Designing a nanobody against prefoldin subunit alpha

The target is prefoldin subunit alpha from Picrophilus torridus.

Target sequence: MAGNNISGEELIEQANYMKSLIDSLNSRIASLSATLSEANQTLSFLKDNESDNSKQLRIMIGSGIYADATIKKDKFIVPVGSGVFIEEERERTIKRLSENLKDLNDSINRLNQQKKELENNYNMLLMQIQELDNNVRQS

Starting nanobody, numbered sequentially rather than by an antibody scheme: EVQLVESGGGLVQAGGSLGLSCSASGLTLIPLFMGWYRQAPGKQREFVARISLIMSPKYADTVKGRFTISRDNAKNTVYLQMNSLKPEDTAVYYCSSINVPLTEYWGQGTLVTVSS

In silico complex, binder last:
Amino acid sequence: MAGNNISGEELIEQANYMKSLIDSLNSRIASLSATLSEANQTLSFLKDNESDNSKQLRIMIGSGIYADATIKKDKFIVPVGSGVFIEEERERTIKRLSENLKDLNDSINRLNQQKKELENNYNMLLMQIQELDNNVRQS
Amino acid sequence: EVQLVESGGGLVQAGGSLGLSCSASGLTLIPLFMGWYRQAPGKQREFVARISLIMSPKYADTVKGRFTISRDNAKNTVYLQMNSLKPEDTAVYYCSSINVPLTEYWGQGTLVTVSS
């Protein structure tokens, strides 16, 4: 076998690298999941079927002082990238956010699949390292 | 089905340069090692170079300083830049991949001929 001169140290280095990739994927998934949770809360607010004439909120105006406020749910100021904001009708904002949610979910699913495959390979590599260590001890 | 496909072989004059590449397909994750072996007519296959997942290269003494191995993990592709070629570098060059579990896969080979 042409690969017989691969050392256990080389395999351990690669296992450590795989672990760091898994940790990076976990961080990315956590970040996207937090964004998804935030977007879902916003979407629930936008879709609230309460009368559009009665959405009352208490807003802090500073120093722990609150005021009653009414949110007008007709148009919203939304980011569209590159630091640009536009004014959008409520229904278009709902549609835009729903499409973004779908994209976020798709990304999270792809990252979870990549993580699962990498974890499987990492665990198999750890078993191979353990097998090499056992063979050395028995010789 | 894992497949390794070499390209870039050909005829070159002594002192010249040639770049080889090898693409791996059918893998579910990137290989632990990718590398190159060569076999001249009537001789045993010999190690040329390998590169780990973390970009740590190893070379045969006969090619150190003249050959450079690299890999692109996103493309599952390994490259061999061969400079200052000598007639004794003439061989069929085989790509190899070592995966988890430790299993070695081989390409079909690409011929490199160095004329004097």

All structures and binding changes here are computed predictions for each variant's interface, not measurements.

1. The first trial makes the swap R50T in CDR2 of the starting nanobody, our initial template. This template cannot be placed reliably on the target, so the contacts of its Arg50 are unknown. Modelling R50T suggests poorer binding, and the swap is dropped. Placement remains uncertain, so no contact explains the cost of removing the long, positive side chain.

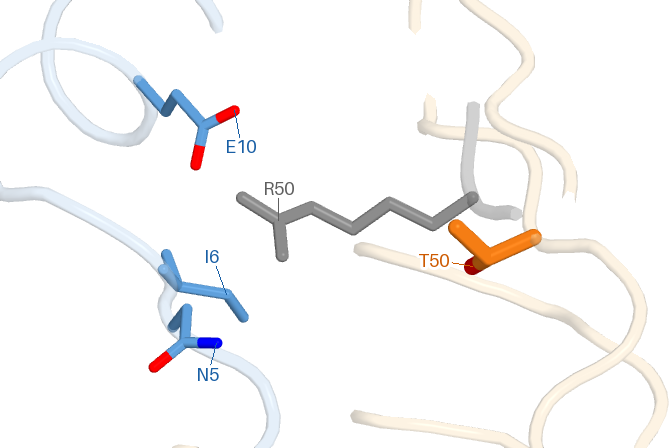
R50T near target Asn5, Ile6 and Glu10, with the old side chain gray, the new one orange and target residues blue. The close-ups each come from a single predicted structure, whose polar contacts are dashed; the discussion ignores those that don't recur across predictions.

2. This trial combines L29Y in CDR1 with R50H and L53T in CDR2, again without known contacts. The predicted effect on affinity is detrimental, and the template stays. With no dependable binding geometry, the loss cannot be traced to any one swap.

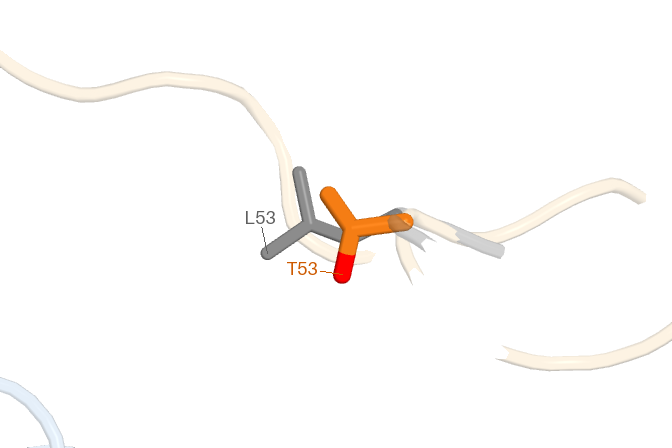
L53T, with the old binder laid onto the new pose and no target residue close enough to draw.

3. Next come L32Q in CDR1 and K58H in CDR2, replacing residues whose partners are likewise unknown. Predicted binding goes down, and neither swap is kept. This variant also lacks a convincing position on the target, leaving the cause open.

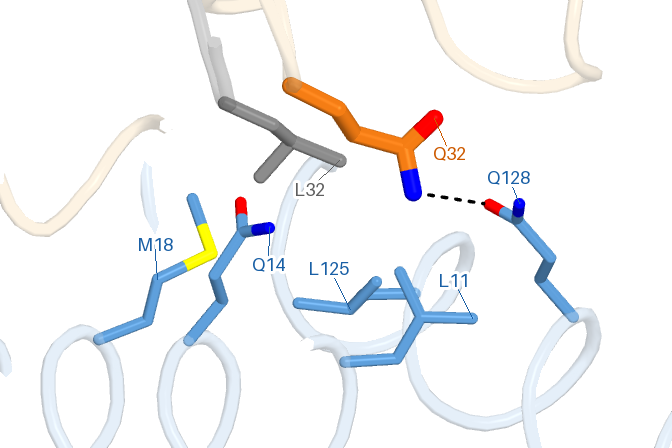
L32Q near target Leu11, Gln14, Met18, Leu125 and Gln128.

4. The swaps I54S and S56R replace a hydrophobic and a small polar residue in CDR2, neither with assignable contacts. For this variant, binding is expected to improve greatly, and it becomes the template. A defined interface now appears. Binder Ser54 forms backbone and side-chain hydrogen bonds with target Gln14 and rests against Tyr17, while binder Arg56 forms a salt bridge with target Glu13. These complementary polar contacts probably anchor CDR2 to the helix, although the trial does not separate the two contributions.

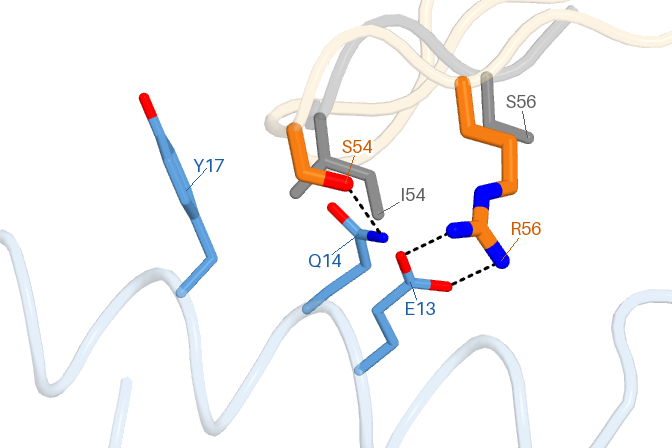
I54S and S56R beside target Glu13, Gln14 and Tyr17.

5. Here L53Y and S54K join I98R in CDR3. Binder Leu53 makes a backbone hydrogen bond to target Gln14 and lies against Tyr17 and Met18. Binder Ser54 engages target Gln14 and Tyr17, and binder Ile98 touches target Ile6. Modelling suggests far poorer binding, so the template stands. The variant can no longer be placed reliably. Larger residues may crowd the helix, or arginine may be ill suited to a nonpolar neighbour.

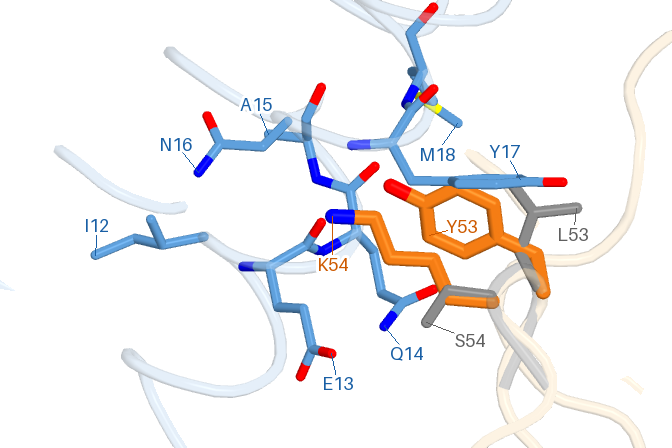
L53Y and S54K laid onto the earlier design's pose, beside target residues Ile12 through Met18.

6. The single swap E104Q removes a negative charge in CDR3, where Glu104 only grazes target Met1. Essentially no effect on affinity is expected, and the template keeps glutamate. Binder Gln104 has no consistent partner, which suggests that this charge matters little.

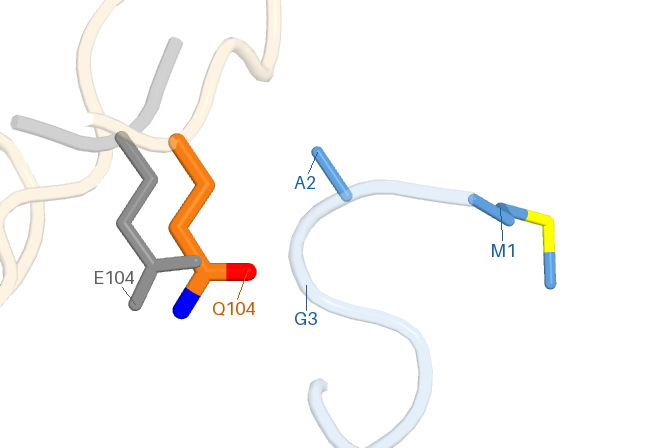
E104Q near target Met1, Ala2 and Gly3.

7. This trial combines F33W in CDR1 with V100I and E104I in CDR3. Binder Phe33 contacts target Ile6, Val100 contacts target Met124 and Leu125, and Glu104 brushes target Met1. Predicted binding goes down, and the set is discarded. The new Trp33 adds target Glu10, Leu11 and Gln14 to its neighbours, Ile100 trades target Leu125 for Asn121, and Ile104 just reaches target Gly3. The extra bulk may disturb the fit, since touching more residues need not mean fitting them better.

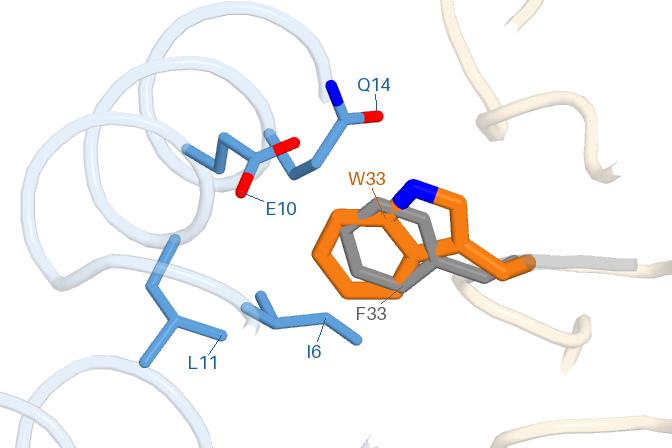
F33W among target Ile6, Glu10, Leu11 and Gln14.

8. The swaps are S54T, V100Y and P101F. Binder Ser54 bonds to target Gln14, Val100 sits against target Met124 and Leu125, and Pro101 lightly touches target Met124 and Gln128. For this variant, binding is predicted to deteriorate, leaving the template unchanged. Threonine preserves serine's contacts, while binder Tyr100 shifts to target Met18 and Asn121, and Phe101 meets target Met124. The two new rings in CDR3 are plausible causes, though neither is tested alone.

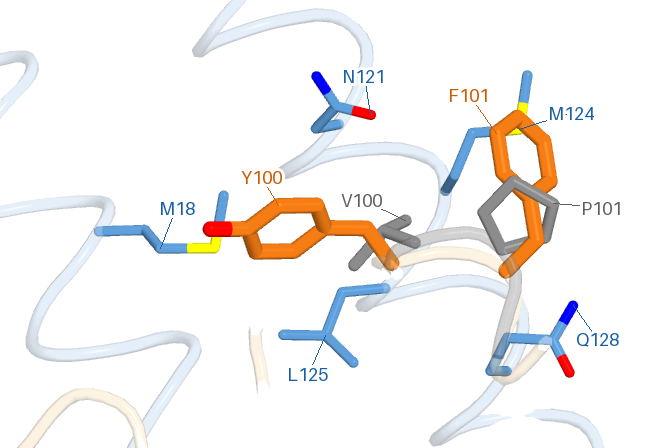
V100Y and P101F near target Met18, Asn121, Met124, Leu125 and Gln128.

9. Now L32F accompanies I98V. Binder Leu32 leans on target Leu125, and Ile98 on target Ile6. Modelling the pair suggests much poorer binding, and both are dropped. Those contacts nevertheless survive, and binder Phe32 also reaches target Met18 and Asn121. The contacts do not explain so large a loss.

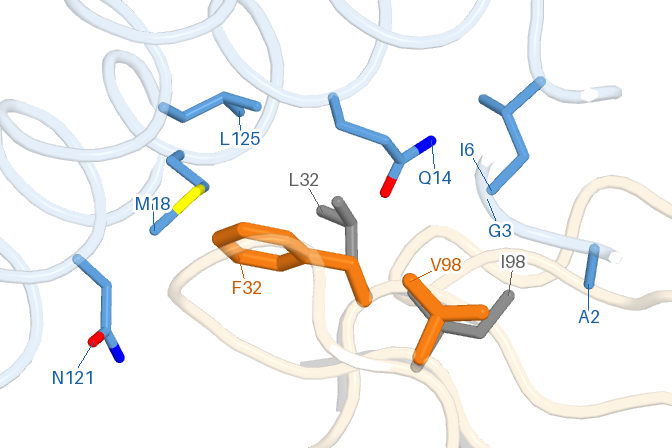
L32F and I98V near target Ile6, Gln14, Met18, Asn121 and Leu125.

10. The swaps L32M, S54N and I98A alter residues touching target Leu125, the Gln14 and Tyr17 pair, and Ile6, respectively. The computed effect on affinity is detrimental, so none is kept. Binder Ala98 no longer holds target Ile6, Asn54 lacks the backbone hydrogen bond to target Gln14, and Leu53 loses target Met18. These losses seem to outweigh new contacts from binder Met32 to target Gln14 and from binder Lys58 to target Glu10.

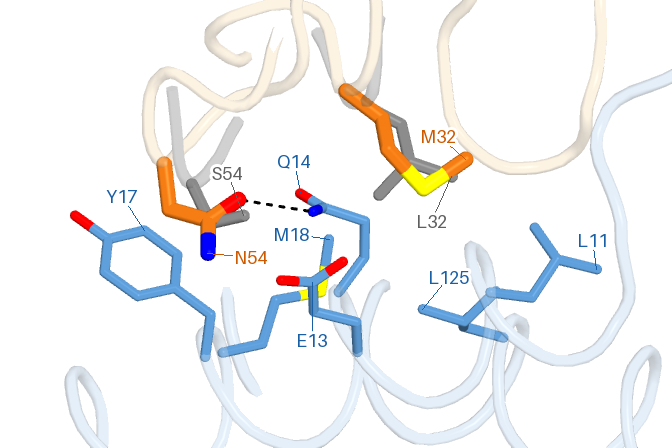
L32M and S54N near target Leu11, Glu13, Gln14, Tyr17, Met18 and Leu125.

11. This trial makes S54I, P101G and E104I. Binder Ser54 hydrogen-bonds to target Gln14, whereas Pro101 merely skims target Met124 and Gln128, and Glu104 target Met1. Predicted binding goes up, and all three swaps enter the template. Binder Ile54 lies against target Glu13, Gln14 and Tyr17 without hydrogen bonds, and binder Ser52 also loses its bond to Gln14. The new Gly101 remains marginal, and Ile104 has no stable partner. In CDR1, Ile30 gains packing and a backbone hydrogen bond with target Asn121, while Leu29 moves from that residue to target Met124. A more flexible CDR3 may let the loops settle differently, but no swap is isolated.

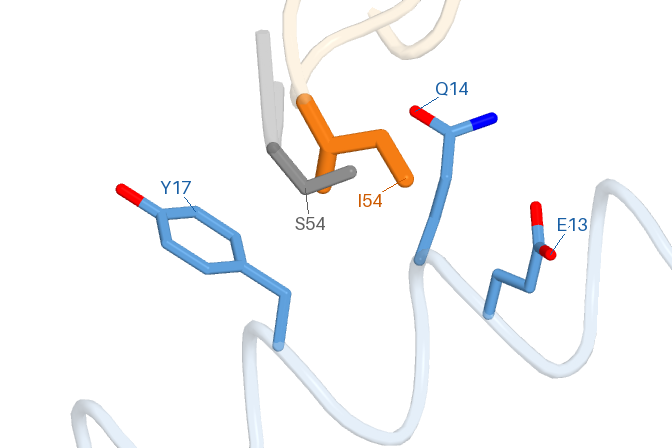
S54I beside target Glu13, Gln14 and Tyr17.

12. Next are L32Y and V100I. In this template, Leu32 touches target Gln14 and Leu125, and Val100 touches target Met18, Asn121 and Met124. For this variant, binding is expected to deteriorate sharply, and it is set aside. No trustworthy complex emerges. Both swaps add bulk against the target's helices, where space may be limited.

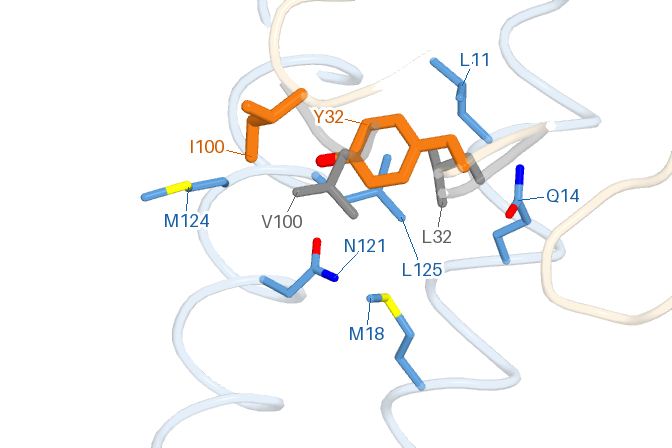
L32Y and V100I near target Leu11, Gln14, Met18, Asn121, Met124 and Leu125.

13. The swaps L53F and K58R both fall in CDR2. Binder Leu53 contacts target Gln14, Tyr17 and Met18, while Lys58 scarcely reaches target Gly3 and Asn5. Modelling suggests roughly unchanged binding, and the template is retained. Binder Phe53 keeps the backbone hydrogen bond but loses target Met18. Binder Arg58 bonds to the backbone of target Asn5 and forms a salt bridge with Glu10, and binder Arg56 gains packing against target Glu13. Gains and losses may cancel.

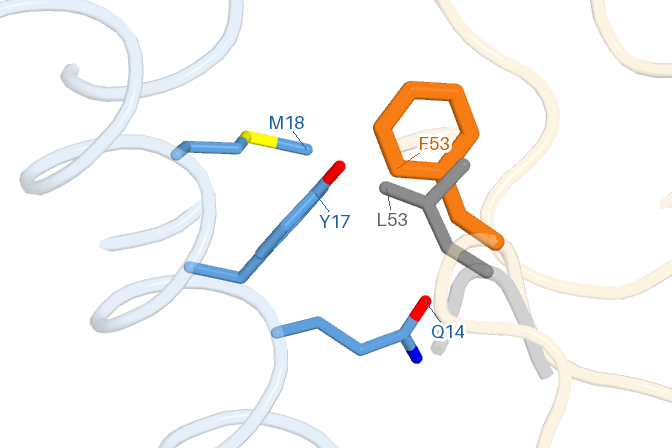
L53F beside target Gln14, Tyr17 and Met18.

14. This trial combines I30L, F33K and L53V. Binder Ile30 contacts target Met18 and Asn121, Phe33 contacts target Ile6 and Glu10, and Leu53 covers target Tyr17 and Met18. The predicted effect on affinity is strongly detrimental, so the template stays. The binding geometry becomes uncertain. Placing a charge beside target Ile6 while reshaping two hydrophobic contacts may remove too much nonpolar packing.

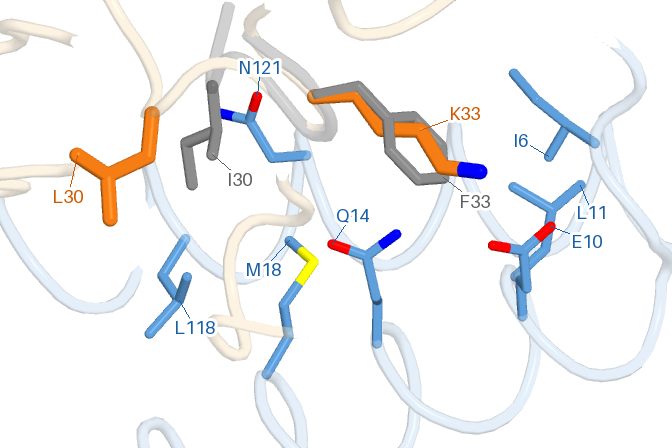
F33K and I30L laid onto the earlier design's pose, near target Ile6, Glu10, Leu11, Gln14, Met18, Leu118 and Asn121.

15. The lone swap I54S replaces the isoleucine lying against target Glu13, Gln14 and Tyr17. Predicted binding goes up, and this variant becomes the template. Binder Ser54 and Ser52 recover their hydrogen bonds to target Gln14. Binder Arg56 gains packing with target Glu13 and Val100 with target Leu125, although Leu29 loses target Met124. Serine probably suits this site because it is small and can hydrogen-bond to the glutamine's amide. The gain in trial 11 therefore appears to come from P101G, E104I or both, despite S54I.

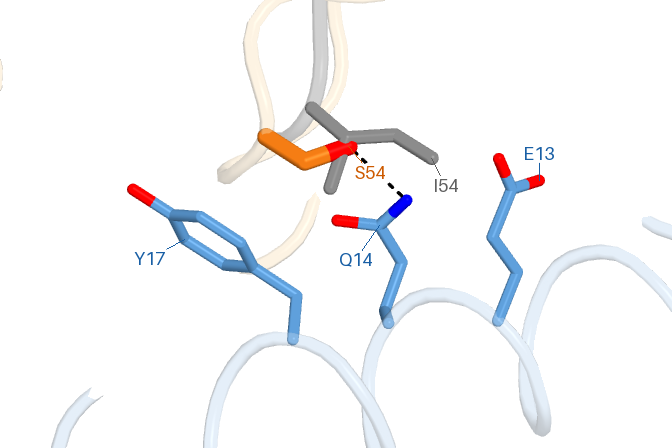
I54S beside target Glu13, Gln14 and Tyr17.

16. Here L53W and R56K join L102H in CDR3. Binder Leu53 engages target Gln14, Tyr17 and Met18, Arg56 pairs with target Glu13, and Leu102 touches target Leu11 and Gln128. For this variant, binding is predicted to deteriorate greatly, and the swaps are dropped. Lysine preserves the salt bridge. Binder Trp53 reaches target Leu21 and Leu118 but forfeits the backbone hydrogen bond to Gln14, while His102 loses target Leu11 and Val100 loses target Met18. A displaced CDR2 and poorer hydrophobic packing by CDR3 could both contribute.

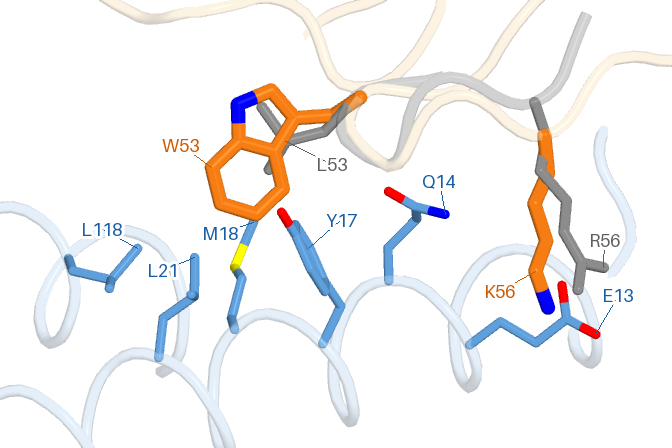
L53W and R56K near target Glu13, Gln14, Tyr17, Met18, Leu21 and Leu118.

The best design is the template from trial 15, which carries I54S, S56R, P101G and E104I. It is predicted to bind far better than the starting nanobody, with moderate confidence in the modelled interface.

Final sequence: EVQLVESGGGLVQAGGSLGLSCSASGLTLIPLFMGWYRQAPGKQREFVARISLSMRPKYADTVKGRFTISRDNAKNTVYLQMNSLKPEDTAVYYCSSINVGLTIYWGQGTLVTVSS

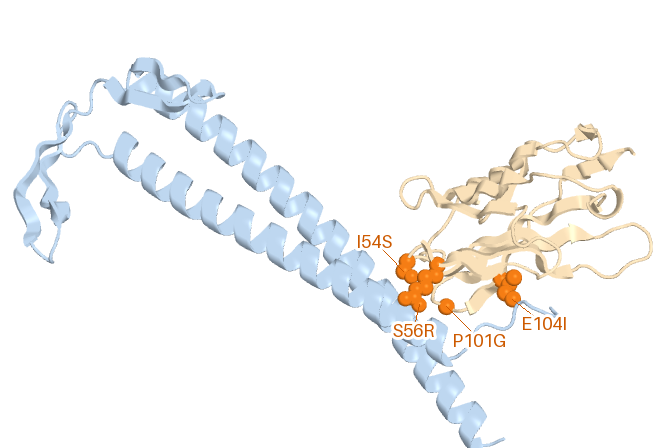
The whole final complex, with the target pale blue, the binder pale orange and side chains that differ from the start shown as orange spheres.

Against this target, the predictions favor a CDR2 that hydrogen-bonds to target Gln14 through binder Ser52, Ser54 and the backbone of Leu53. Serine at position 54 has the most direct support. Positive side chains complement the nearby acids: binder Arg56 pairs with target Glu13, and binder Arg50 pairs with target Glu10 while bonding to the backbone of Asn4 and Asn5.

Around this polar centre, the predictions favor moderately sized hydrophobic residues. Binder Ile30 meets target Asn121, Leu32 meets target Gln14 and Leu125, and Leu53 covers target Tyr17 and Met18. In CDR3, Val100 fits against target Met18, Asn121, Met124 and Leu125, and Leu102 against target Leu11 and Gln128. Binder Phe33 and framework Phe47 rest on the target's N-terminal loop. Binder Gly101 and Ile104 are favored as a pair despite making little contact.

The predictions argue against replacing binder Arg50, adding bulk at positions 32 and 100, putting tryptophan at 53, shortening Ile98, or introducing charge at 33 or 98. Apart from the first, these cautions rest on combined swaps and remain tentative for any single position.